# Fitting a helical minibinder to a YlbF/YmcA protein

The target is the Bacteroidales protein annotated as control of competence regulator ComK, YlbF/YmcA.

Target sequence: MHRKNILLELSKQAVDIEKKKLFLQEIKDVNMEPERLDKKIISYYDDVDKMTTSIKDFSLELNSTIKVLFDISLLLIKEKEAQFKLEK

Starting binder sequence: SKEEAKELIEAIKSELEQLVEEQEKVASLLEERKEADGKDKIEISLEIGEAQENIVDIGKSVSKNLELLEDN

This is the structural model for those sequences.
Amino acid sequence: MHRKNILLELSKQAVDIEKKKLFLQEIKDVNMEPERLDKKIISYYDDVDKMTTSIKDFSLELNSTIKVLFDISLLLIKEKEAQFKLEK
Amino acid sequence: SKEEAKELIEAIKSELEQLVEEQEKVASLLEERKEADGKDKIEISLEIGEAQENIVDIGKSVSKNLELLEDN
């Protein structure tokens, strides 16, 4: 996997994170208003359940991207350090 | 130069350690969320989102430093 693909994937993931945070912040703001109707609160909890699942799935996707970055990083570091040991 | 490469290696190693810390924070928050009710779940999910933003930012920095290291 190329480093350019990792940056592109991270940038797409950053947009997704921002959208999820804005949605959750809106729901938090509604839930902090004591005069809201129970029906509206129930609808938002259904949306939170869907978002909760999405956040877990996104975490797995992000971890997969970061694992590739870890593997590439450790390999390149190992190669460079070996080169330094062979130099006079 | 060899000294520039060594500095990049140390920066990348430090950033990888920060990534592990943030990933552990996300894992801990995901476990905490399982026990939370709807209101607390929202707040914990926001904390997860903040940690994930940090992971992305650090990951971008690692990727840029890898490009520089490869060029040295």
């Amino acid at each position: 996997m190329h480093r350019k693909n990792i940056l592109l994937e991270l940038s797409k993931q950053a947009v997704d994170i921002e959208k999820k945070k804005l949605f959750l912040q809106e729901i938090k703001d509604v839930n902090m208003e004591p005069e809201r109707l129970d029906k509206k609160i129930i609808s938002y909890y259904d949306d939170v359940d869907k978002m909760t699942t999405s956040i877990k799935d996104f975490s797995l996707e992000l971890n997969s991207t970061i694992k590739v970055l870890f593997d590439i990083s450790l390999l390149l570091i190992k190669e460079k350090e070996a080169q330094f040991k062979l130099e006079k | 130069s060899k000294e520039e490469a060594k500095e990049l290696i140390e920066a990348i190693k430090s950033e990888l350690e920060q990534l592990v810390e943030e990933q552990e924070k996300v894992a801990s928050l995901l476990e905490e969320r399982k026990e939370a009710d709807g209101k607390d779940k929202i707040e914990i999910s926001l904390e997860i989102g903040e940690a994930q933003e940090n992971i992305v930012d650090i990951g971008k920095s690692v990727s840029k430093n890898l490009e520089l290291l490869e060029d040295n």

The 72-residue binder lays two helices along a helical site. A hydrophobic strip of the target, including Ile17, Leu62, Phe70, Ile77 and Phe84, is bordered by charged residues such as Arg3, Lys21 and Glu81.

All structures and outcomes here are computed, and none has experimental confirmation. Each variant makes substitutions in the binder, starting from the best design so far, and is judged against that design.

## Variant 1

Problem: Is Val20→Ile with Glu70→Lys expected to enhance or reduce affinity?

Solution: It is expected to do neither, and is set aside. Ile20 meets target Phe70 just as valine does. Lys70 gives up the salt bridge to target Arg3 and only grazes target Leu76 and Lys80, which suggests that this bridge is dispensable.

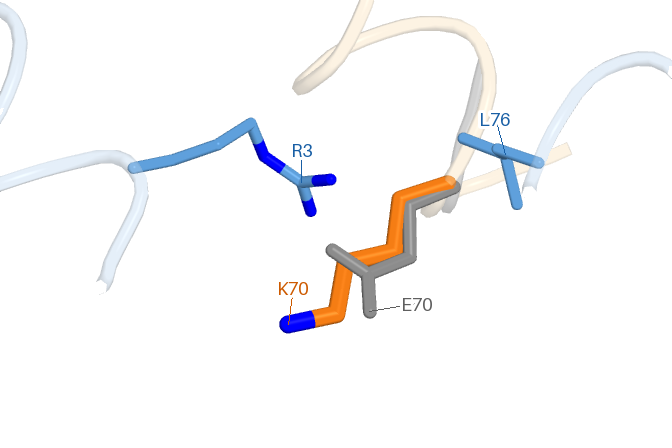
Glu70→Lys near target Arg3 and Leu76, with the old side chain gray, the new one orange and target residues blue. Only one of the repeated predictions is pictured each time, with dashes for its possible hydrogen bonds; some don't hold up in repeat predictions, and the text doesn't count them.

## Variant 2

Problem: What happens to binding with Ala5→Lys, Ile9→Val and Gln23→Arg?

Solution: It is predicted to go down, so the starting design stays. Lys5 still touches target Phe84, Val9 meets target Glu81 and Phe84 as well as Ile77, and Arg23 keeps the hydrogen bond to target Asn63 while reaching Ile66. Binder Glu10 now lies near target Glu81. That repulsion may contribute, but no substitution can be singled out.

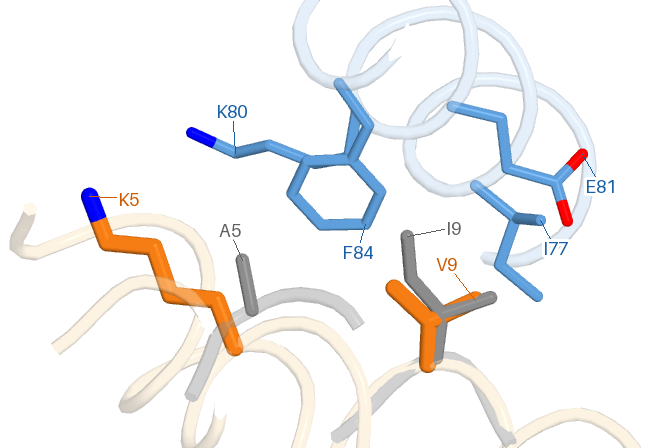
Ile9→Val and Ala5→Lys beside target Ile77, Lys80, Glu81 and Phe84.

## Variant 3

Problem: What would you expect from Lys2→Met, Val26→Trp and Leu46→Asp?

Solution: Expect much weaker binding; the variant is dropped. It cannot be placed reliably on the target, so only the old contacts offer clues. Lys2 pairs with target Glu87, Val26 skims target Ser59, and Leu46 rests against target Lys21 and Leu24. A lost salt bridge, a crowding tryptophan or a charge in a hydrophobic contact could each be responsible.

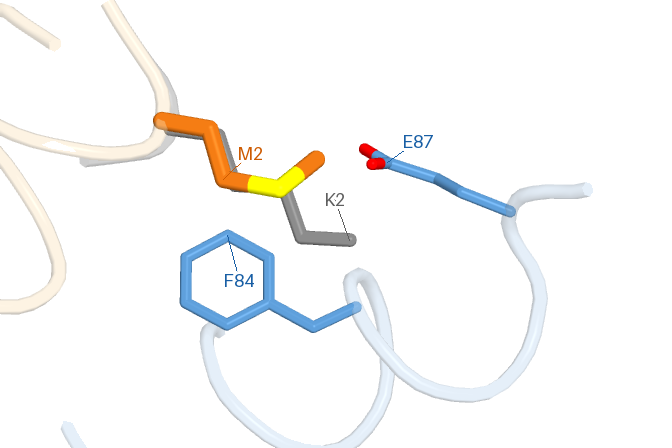
Lys2→Met, overlaid on the earlier design's pose, near target Phe84 and Glu87.

## Variant 4

Problem: True or false: Leu30→Tyr, Lys39→Tyr and Leu46→His are predicted to favor binding.

Solution: False; they are predicted to disfavor it and are not kept. Tyr30 gains hydrogen bonds to target Ser59 and the nearby backbone, and Tyr39 reaches target Asn31. His46 leaves target Lys21 and Leu24 for Gln25 and Lys28. Both variants that replace binder Leu46 fare poorly, hinting that its hydrophobic packing outweighs added polar contacts.

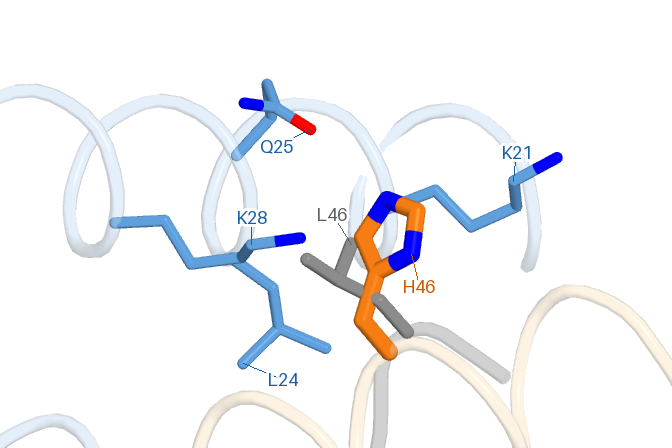
Leu46→His among target Lys21, Leu24, Gln25 and Lys28.

## Variant 5

Problem: Up, down or flat: how do Leu16→Arg and Ser63→Val affect predicted binding?

Solution: Up, and both are carried forward. Arg16 preserves the packing against target Phe70 and adds hydrogen bonds to that residue's backbone and to target Ser73. Position 63 shifts from target Leu7 to target Leu69. Arginine's long stem and polar tip seem to suit a mixed surface, and valine a greasy one, though their contributions cannot be separated.

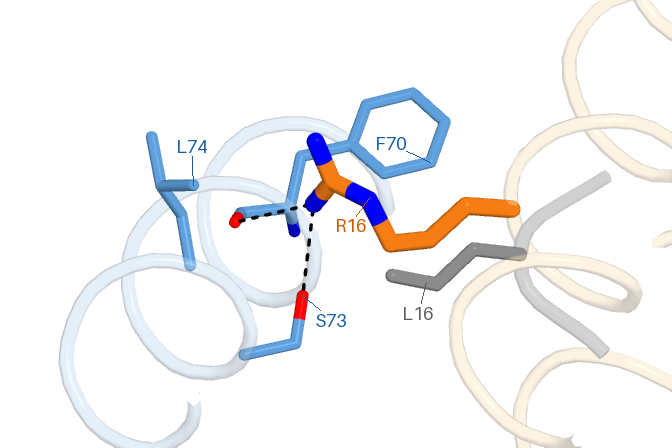
Leu16→Arg beside target Phe70, Ser73 and Leu74.

## Variant 6

Problem: How do Leu19→Ile, Gly49→Leu and Glu53→Gln affect the thermodynamic favorability of binding?

Solution: It is predicted to rise, making this the best design so far. Glycine offers little contact, whereas Leu49 nestles among target Ile17, Lys20, Lys21 and Ile55. Ile19 retains target Ile66 and Phe70 as partners, and Gln53 loses a salt bridge to target Lys21. Filling the space beside position 49 plausibly more than repays that loss.

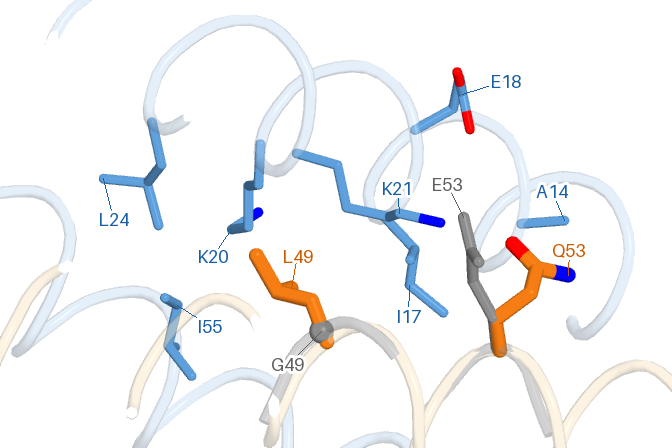
Gly49→Leu and Glu53→Gln facing target Ile17, Glu18, Lys20, Lys21 and Ile55.

## Variant 7

Problem: Is Ala5→Lys with Ile48→Leu expected to enhance or reduce affinity?

Solution: Neither effect is expected, and the pair is left behind. Leu48 takes over isoleucine's contact with target Ile55. Lys5 stays against target Phe84, and its approach to the like charge of target Lys80 appears to be tolerated.

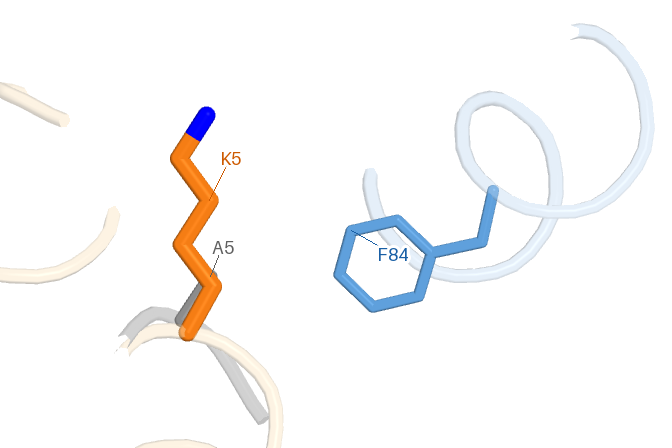
Ala5→Lys next to target Phe84.

## Variant 8

Problem: What happens to binding with Arg33→Gln, Gln52→Ser and Leu66→Asp?

Solution: It is predicted to go up, and all three join the best design so far. Asp66 gives up packing against target Leu76 but forms a salt bridge with target Arg3. Gln33 still touches target Thr52, without arginine's hydrogen bond. The shorter Ser52 keeps target Ile17 while releasing Phe58 and Leu62. The new charge pair is a plausible, though unisolated, source of the gain.

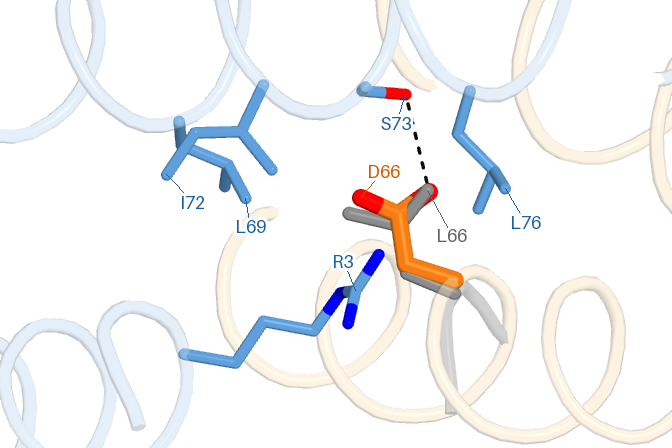
Leu66→Asp near target Arg3, Ser73 and Leu76.

## Variant 9

Problem: What would you expect if the binder received Leu49→Tyr and Lys60→Leu?

Solution: Expect weaker binding, so neither is adopted. Tyr49 keeps leucine's partners and adds target Leu24 and Phe58, while Leu60 holds target Leu10 but loses Leu7. The salt bridge from binder Asp66 to target Arg3 also disappears. The larger ring may shift the binder enough to disturb distant contacts.

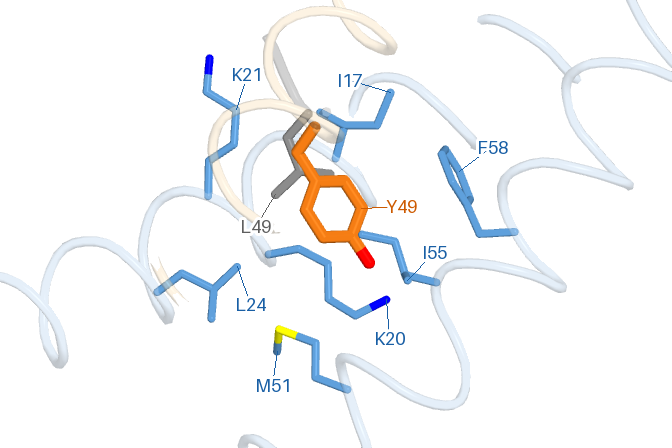
Leu49→Tyr among target Ile17, Lys21, Leu24, Ile55 and Phe58.

## Variant 10

Problem: True or false: Arg16→Thr, Leu49→Tyr and Ser52→Val are predicted to favor binding.

Solution: False; predicted binding falls sharply, and the variant is discarded. Thr16 touches target Phe70 without bonding to its backbone. Tyr49 adds target Leu24 and Met51, and Val52 adds target Phe58 and Leu62. Tyrosine again coincides with loss of the binder's Asp66 salt bridge, suggesting that central bulk comes at a price elsewhere.

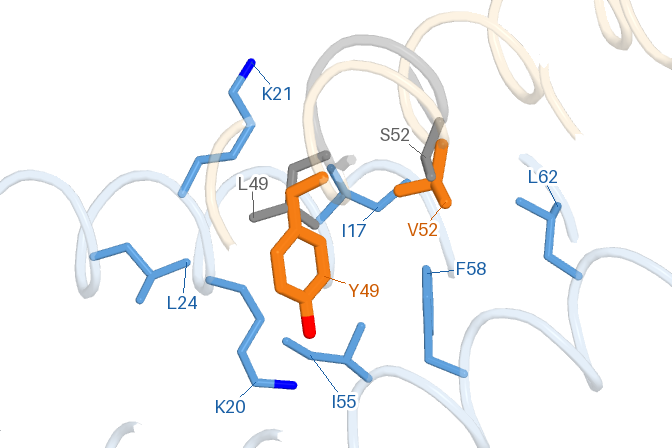
Leu49→Tyr and Ser52→Val facing target Ile17, Leu24, Ile55, Phe58 and Leu62.

## Variant 11

Problem: Up, down or flat: how do Ala5→Tyr, Glu70→Trp and Asn72→Gln affect predicted binding?

Solution: Flat, so the best design so far stands. Tyr5 keeps the contact with target Phe84. Trp70 lies against target Arg3 and Leu76 without glutamate's salt bridge, and position 72 still only brushes target Lys80. The ends of the interface seem to accept large rings without rewarding them.

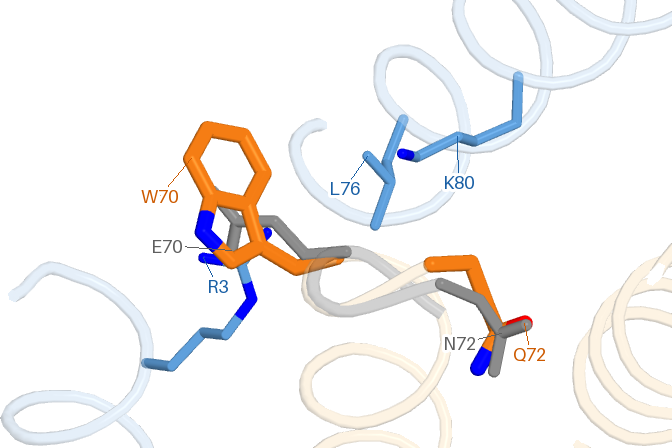
Glu70→Trp and Asn72→Gln near target Arg3, Leu76 and Lys80.

## Variant 12

Problem: How do Ser52→Gln, Gln53→Lys and Glu67→Ser affect the thermodynamic favorability of binding?

Solution: It is predicted to be about the same, and none is retained. Gln52 regains target Phe58 and Leu62, while positions 53 and 67 remain marginal contacts. This suggests that serine at 52 is not the main reason for the gain in variant 8.

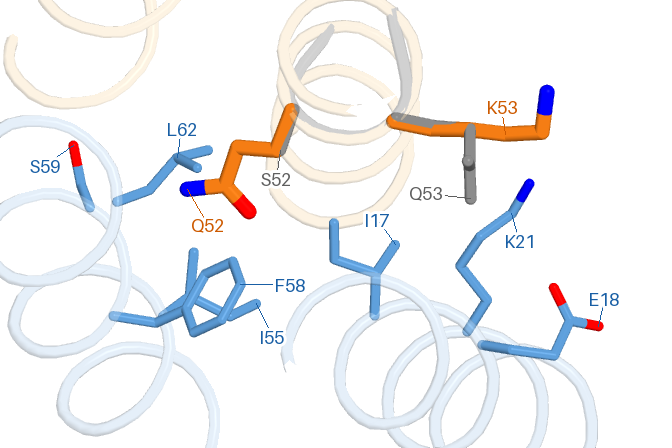
Ser52→Gln and Gln53→Lys beside target Ile17, Lys21, Phe58 and Leu62.

## Variant 13

Problem: Are Ile19→Val, Leu69→Gln and Asn72→Tyr expected to enhance or reduce affinity?

Solution: They are expected to reduce it greatly and are rejected. The smaller Val19 loses target Phe70 and scarcely reaches Ile66. Gln69 loses leucine's packing against target Leu76 and Lys80, along with a backbone hydrogen bond to that lysine, and Tyr72 finds no stable partner. Thinning two hydrophobic contacts at once may explain the drop.

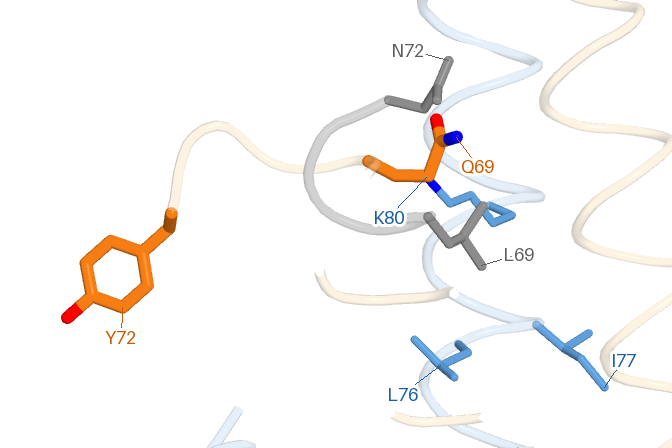
Leu69→Gln and Asn72→Tyr near target Leu76, Ile77 and Lys80.

## Variant 14

Problem: What happens to binding with Gln33→Met and Ser52→Val?

Solution: It is predicted to go down, so both are dropped. Met33 keeps the contact with target Thr52, and Val52 adds target Phe58 and Leu62. Glutamine at 52 reaches the same residues without apparent harm, so contacts alone do not explain the result. Valine's branching close to the backbone may fit poorly or be less favorable in the helix.

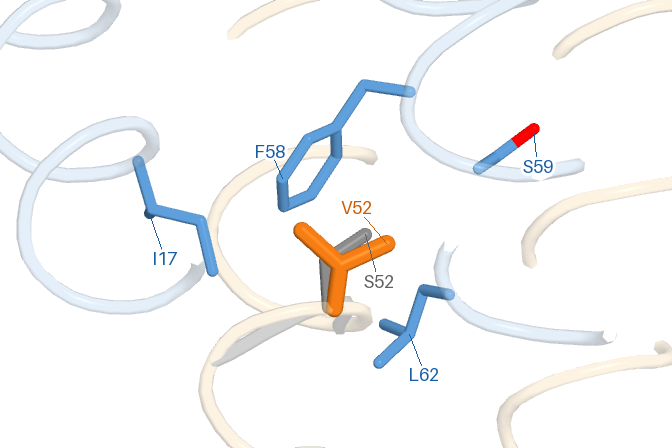
Ser52→Val among target Ile17, Phe58, Ser59 and Leu62.

## Variant 15

Problem: What would you expect from Ser52→Gln with Lys64→Glu?

Solution: Expect roughly unchanged binding; the best design so far stays. Position 64 has no lasting contact with the target in either form, making this a fairly clean test of position 52. Gln52 again reaches target Phe58 and Leu62, yet seems interchangeable with serine.

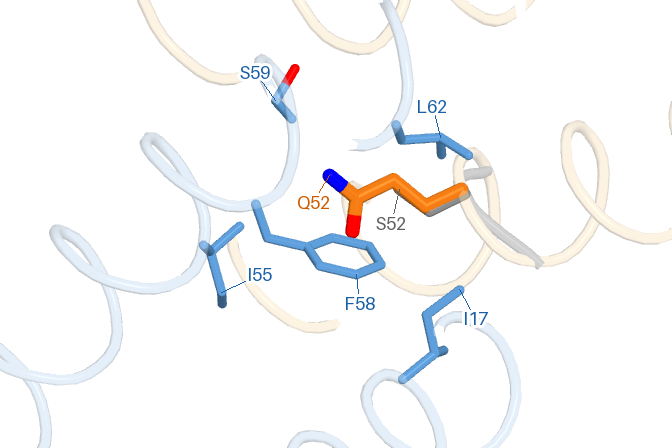
Ser52→Gln facing target Ile17, Phe58 and Leu62.

## Variant 16

Problem: True or false: Ile42→Trp, Ser52→Phe and Val56→Phe are predicted to favor binding.

Solution: False; they are predicted to disfavor it strongly and are discarded. Trp42 extends beyond target Val48 to Leu24, Ile27, Lys28 and Tyr44. Phe52 adds target Ile55, Phe58, Ser59 and Leu62, while Phe56 trades target Leu62 for Ala14. However, binder Glu43, Leu49 and Lys60 lose their respective interactions with target Lys28, Ile17 and Leu10. The rings may wedge the helix out of place.

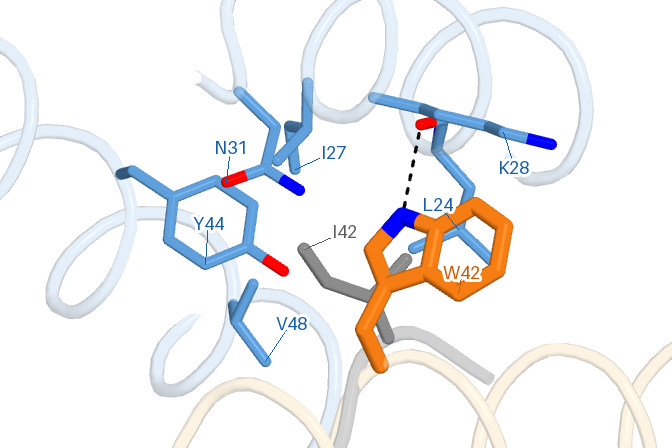
Ile42→Trp among target Leu24, Ile27, Lys28, Tyr44 and Val48.

## Variant 17

Problem: Up, down or flat: how do Lys2→Arg, Ile19→Asp and Glu70→Tyr affect predicted binding?

Solution: Flat, and none is carried forward. Arg2 adds a hydrogen bond to the backbone of target Phe84, and Tyr70 keeps its packing but lacks the salt bridge to target Arg3. Asp19 loses target Ile66 but retains Phe70. Unless other gains mask a cost, position 19 is tolerant, which points toward Leu69→Gln as the larger problem in variant 13.

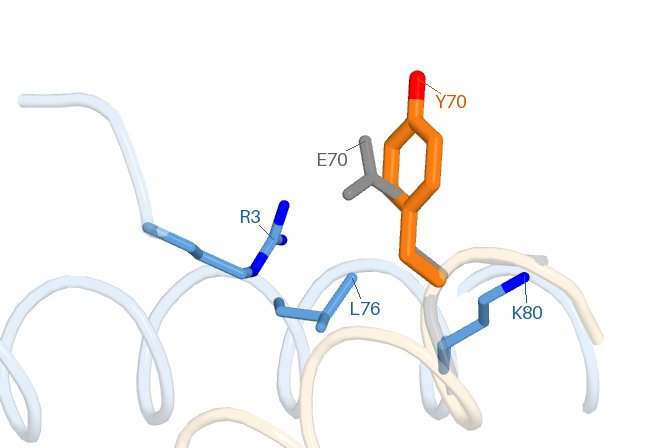
Glu70→Tyr beside target Arg3, Leu76 and Lys80.

## What this target wants

The best design overall is variant 8, predicted to bind far better than the start. It carries Leu16→Arg, Leu19→Ile, Arg33→Gln, Gly49→Leu, Gln52→Ser, Glu53→Gln, Ser63→Val and Leu66→Asp.

Final binder sequence: SKEEAKELIEAIKSEREQIVEEQEKVASLLEEQKEADGKDKIEISLEILEASQNIVDIGKSVVKNDELLEDN

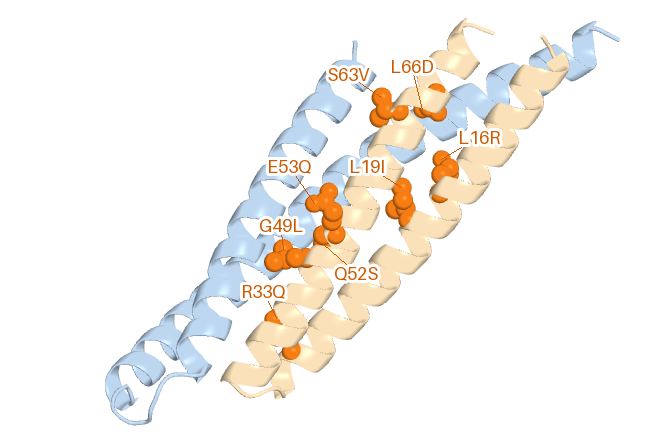
The final complex, with the target pale blue, the binder pale orange and side chains that differ from the start as orange spheres.

Because substitutions come in groups, preferences at single positions are inferences. The predictions favor moderately sized aliphatic side chains along the interface: binder Leu49 between target Ile17 and Ile55, binder Leu46 against target Leu24, binder Val63 against target Leu69, and binder Leu69 against target Leu76. They also favor polar groups with a partner in reach, namely binder Arg16 at the backbone of target Phe70 and binder Asp66 opposite target Arg3.

On the binder, serine or glutamine suits position 52, while positions 5 and 70 accept varied chemistry. The predictions disfavor designs with polar replacements at 46 or 69, tyrosine at 49, valine at 52, or aromatic rings at 42, 52 and 56 together. Side chains that fill available space while preserving existing contacts appear to serve this target better than those that simply touch more of it.